User: How does this nanobody sit on its target, an SCP2 domain-containing protein?

Starting design: QVQLQESGGGLVQAGGSLRLSCAASGSTSSAEGMGWYRQAPGKQRELVAHSLSPGIKFYADSVKGRFTISRDNAKNTVYLQMNSLKPEDTAVYYCNAIIYPGDGGWKEYWGQGTQVTVSS

Target: MLEILLTMQQRLDASPHLLRLGKLFCETVLIEVEDRSFYLQFRDGHLVSITPGPSAKTPWRFALRTDKAALAAFWEPVPKPGFHDIFGLVKIGRGRIDGDILALVKNLRFFKEFMALGRPAAGGEKPA

Advisor: Its framework residues Y37, L47 and W110 cover target I101 and L102, while CDR2 lies against target F87, I97, I101, V105 and L108. In CDR3, Y100 hydrogen-bonds to the target backbone. Binder E32 and E108 form salt bridges with target R109 and K106, respectively. Numbering is sequential along each chain, not by an antibody scheme. All structures and outcomes here are computed, with no experimental confirmation.

User: Does W106S make this a better binder in the first round?

Advisor: Yes, it is predicted to. Tryptophan rests against target K106; serine keeps that contact and adds a hydrogen bond to the lysine's backbone, which may explain the gain. Binder E32 also reaches target L108. This becomes the working design, the base for further substitutions.

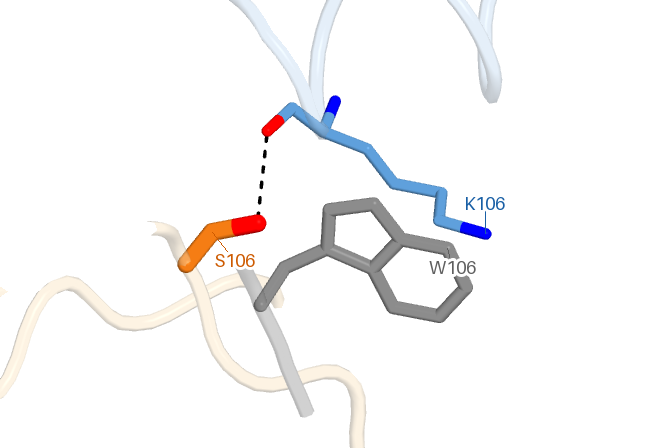
W106S beside target K106, with the old side chain gray, the new one orange and the target blue. Throughout, dashed lines are the polar contacts of just the one model drawn; the discussion ignores those that don't recur across predictions.

User: Are G55D and G104P together favourable or unfavourable for binding?

Advisor: Neither; the pair looks neutral in the prediction. D55 forms a salt bridge with target K91 where glycine has no stable contact, and P104 only grazes target R20 and L21. Binder D103 pairs with target R20, but contacts with target L102, K106 and L108 are lost, perhaps cancelling the gains. Neither substitution is kept.

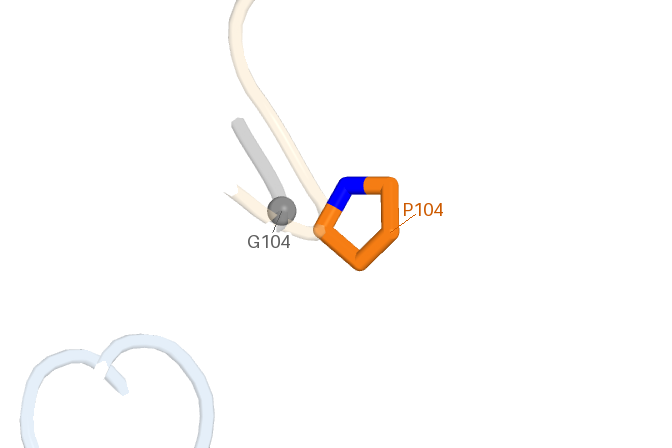
G104P, with no target residue near enough to be drawn.

User: How does S53T affect the thermodynamic favourability of binding?

Advisor: It is essentially unaffected, as modelled. Serine makes no lasting contact and threonine merely brushes target L108, so the extra methyl seems to have little to do. S53 stays.

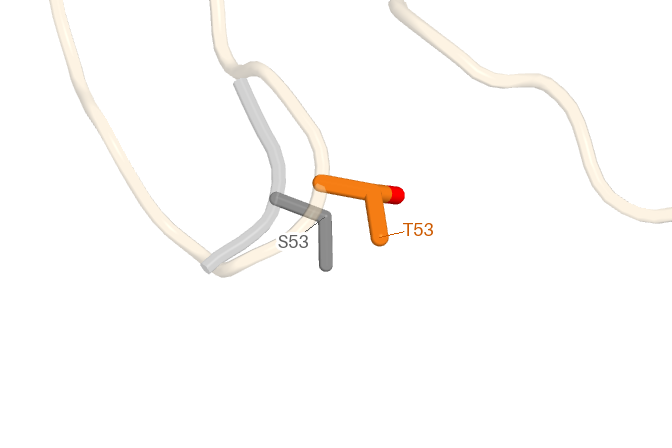
S53T, with no target residue close enough to show.

User: Does G104P alone improve the binder?

Advisor: No, predicted binding is about the same. Glycine skims target L21, and proline skims both that residue and target R20. Binder E32, I98 and Y100 each lose a contact, at no evident cost. The working design is unchanged.

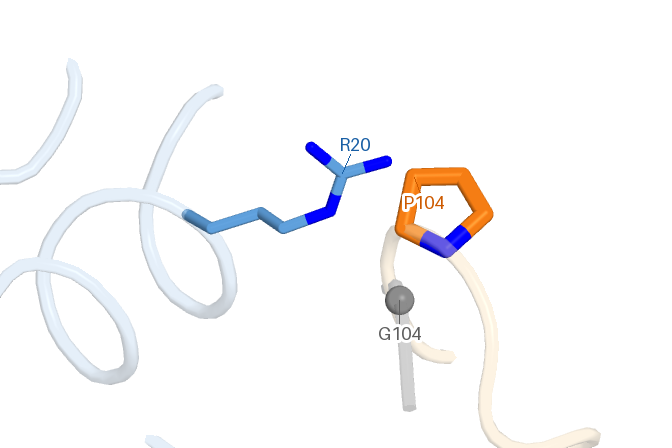
G104P near target R20.

User: State whether combining L52I, I56V and I98T is favourable or unfavourable.

Advisor: Favourable, by the prediction. I52 retains target V105 and L108 and adds target F87, while V56 retains target F87 and V90 and adds target K91. T98 gives up packing with target L102 and K106 but hydrogen-bonds to the backbone of target V105. Binder S53 and P54 also gain contacts, suggesting that CDR2 fits more snugly. No single substitution can be credited, and all three are carried forward.

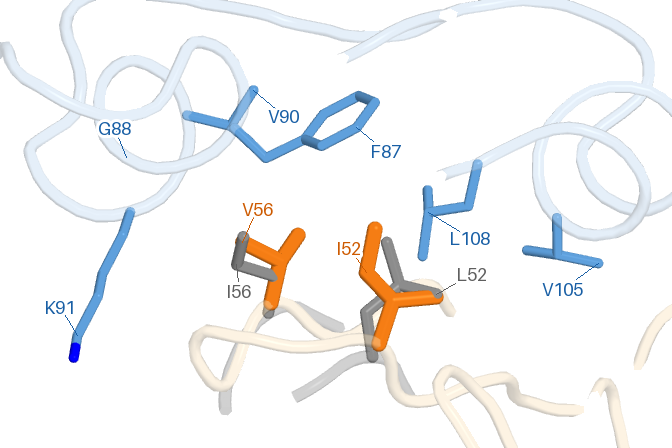
L52I and I56V among target F87, V90, K91, V105 and L108.

User: What does G55D alone now do to the favourability of binding?

Advisor: It goes down sharply in the prediction. Aspartate again adds a salt bridge to target K91, but binder S53 loses its backbone hydrogen bond to target K112, and binder P54 its hold on target F87 and K91. Since G55D is tolerated alongside G104P in round two, the cost may depend on the reshaped CDR2. G55 stays.

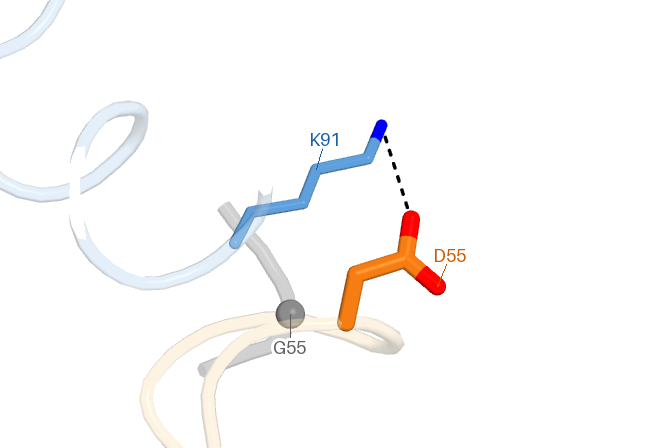
G55D beside target K91.

User: Does F58I make a better binder?

Advisor: No, a worse one is predicted. Isoleucine still meets target I97 and I101, but binder L47 loses target I101, and binder S53 and P54 lose contacts too. The broad aromatic ring probably supports the surrounding packing better, and F58 is retained.

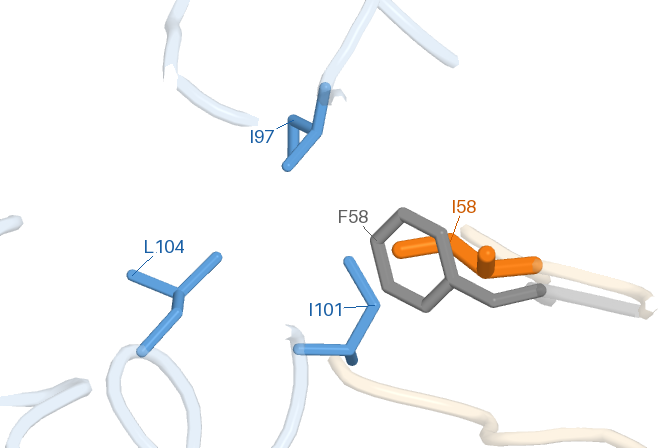
F58I with target I97, I101 and L104.

User: Is E108A favourable or unfavourable?

Advisor: Neither; computed binding hardly moves. Alanine loses the salt bridge to target K106 and scarcely reaches that residue, while other contacts shift in both directions. The charge pair therefore appears dispensable. The substitution is not adopted.

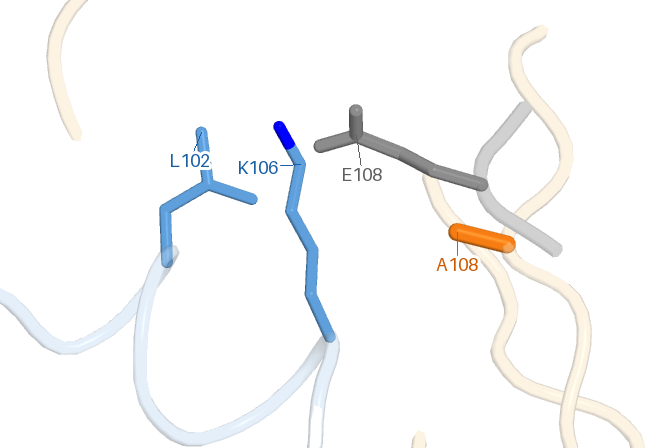
E108A near target L102 and K106.

User: How is the favourability of binding affected by V56L?

Advisor: It is predicted to fall. Valine touches target F87, V90 and K91, of which leucine keeps only V90. Both are hydrophobic, so shape is the likely cause: leucine lacks the branch near the backbone that valine and isoleucine share. V56 stays.

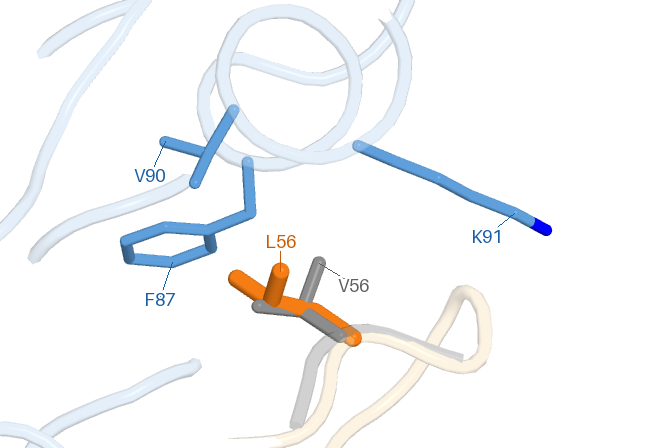
V56L with target F87, V90 and K91.

User: Do F58L, Y100M and D103S together improve the binder?

Advisor: No, it is predicted to be much worse. L58 loses target I97, M100 loses target L21, and S103 gives up a salt bridge with target R20. Binder S53 and P54 also lose contacts. Removing two aromatic rings plausibly thins the packing, but this round cannot separate the substitutions. All are dropped.

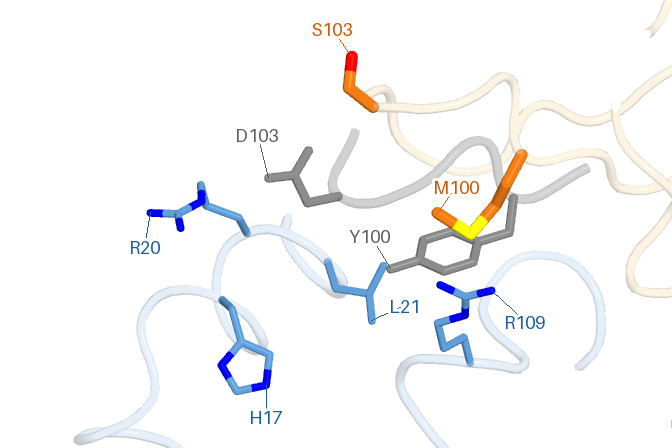
Y100M and D103S with target H17, R20, L21 and R109.

User: State whether G33S with G104P is favourable or unfavourable.

Advisor: Favourable, as modelled. Neither glycine has a stable target contact, whereas S33 settles against target V105 and P104 grazes target R20. Binder H50 also gains target I101. The earlier neutral result for G104P points toward the serine, though it comes from a different background. Both join the working design.

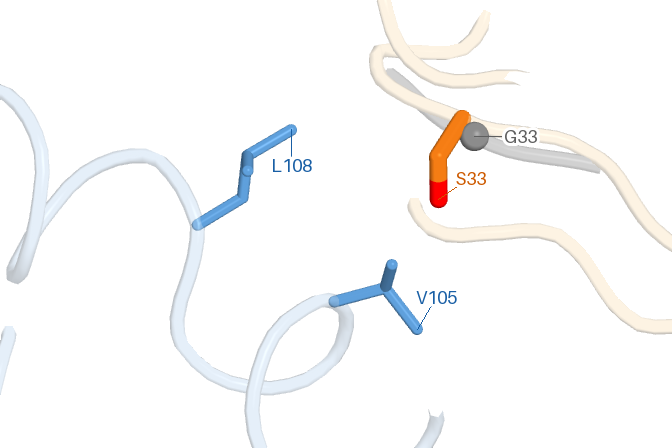
G33S beside target V105 and L108.

User: How do V56L, F58W and Y100E together affect the favourability of binding?

Advisor: It drops steeply in the prediction. The outgoing residues touch target F87, V90, K91, I97, I101 and R109, but the variant cannot be placed reliably, so there are no new contacts to explain the result. None is kept.

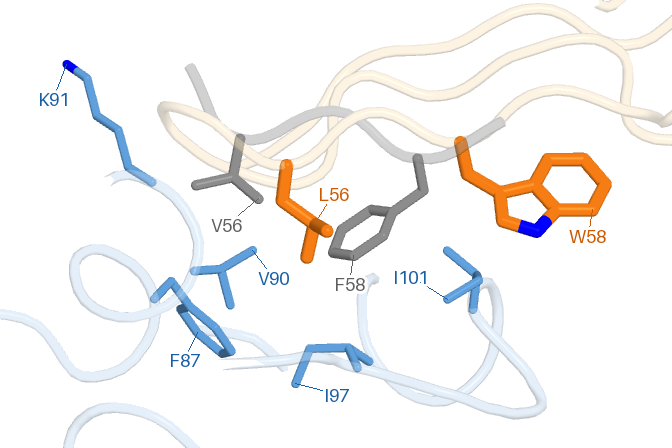
V56L and F58W with target F87, V90, K91, I97 and I101.

User: Does F58D make this a better binder?

Advisor: No, a far worse one is expected, and no trustworthy binding arrangement emerges. Phenylalanine covers target I97 and I101, a greasy surface that would presumably offer a charged aspartate nothing in return for shedding water. F58 remains.

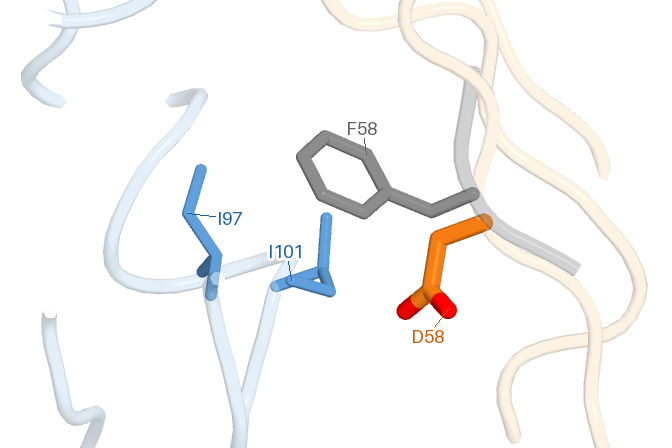
F58D with target I97 and I101.

User: Is E108D favourable or unfavourable for binding?

Advisor: Favourable, according to the prediction. The shorter aspartate stays against target K106 without the salt bridge, and neighbouring binder K107 gains a hydrogen bond to target N107. Alanine gives neither that packing nor that bond, which may be why it is only neutral. D108 enters the working design.

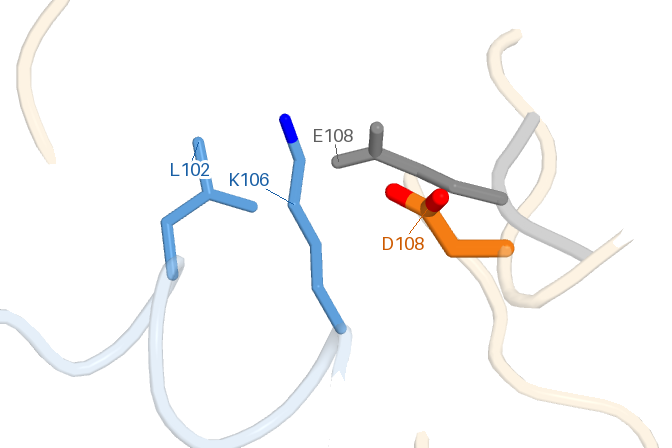
E108D near target L102 and K106.

User: How does E32Q affect the thermodynamic favourability of binding?

Advisor: It is computed to fall a long way. Glutamate packs and forms a salt bridge with target R109, while the similarly sized but neutral glutamine only brushes target L108 and R109. Binder H50 loses target I101, and binder I52 and P54 lose target F87, suggesting that this charge pair helps seat CDR2 as well. E32 stays.

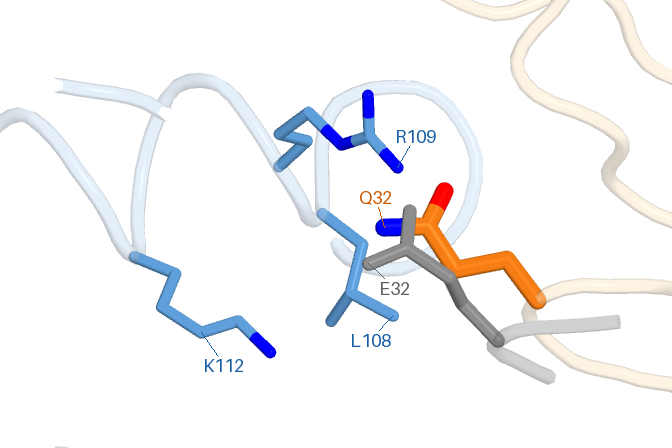
E32Q with target L108, R109 and K112.

User: Which design is best overall, and what does this target want?

Advisor: The best carries G33S, L52I, I56V, I98T, G104P, W106S and E108D. It is predicted to bind far better than the start, with a confidently modelled interface.

Final design: QVQLQESGGGLVQAGGSLRLSCAASGSTSSAESMGWYRQAPGKQRELVAHSISPGVKFYADSVKGRFTISRDNAKNTVYLQMNSLKPEDTAVYYCNATIYPGDPGSKDYWGQGTQVTVSS

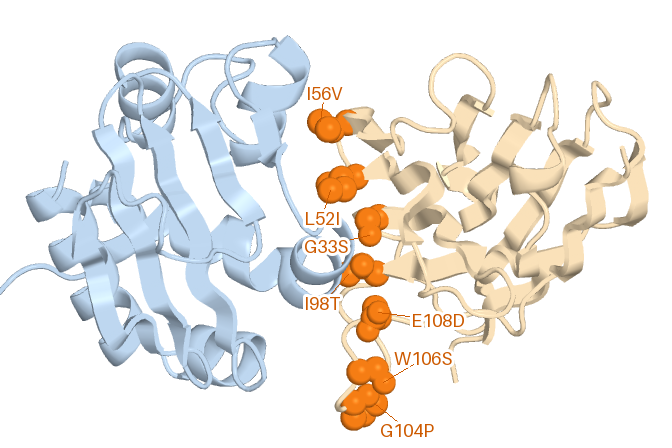
The final complex, with the target pale blue, the binder pale orange and side chains that differ from the start as orange spheres.

The predictions favour a closely fitted hydrophobic surface on the binder: phenylalanine at 58 over target I97 and I101, and the beta-branched I52 and V56 around target F87. Binder Y37, L47, H50 and W110 cover target I101, L102 and V105, though no round varies them. Binder Y100 lies against target L21 and R109 and hydrogen-bonds to target H17; its replacements fare badly, but only ever appear with other substitutions.

Among polar binder positions, the predictions favour a negative charge at 32 facing target R109, short side chains at 106 and 108, and probably serine at 33. They disfavour neutralising E32, leucine at 56, an aliphatic or acidic residue at 58, and aspartate at 55 in the reshaped CDR2, where a new salt bridge comes with the loss of backbone hydrogen bonds.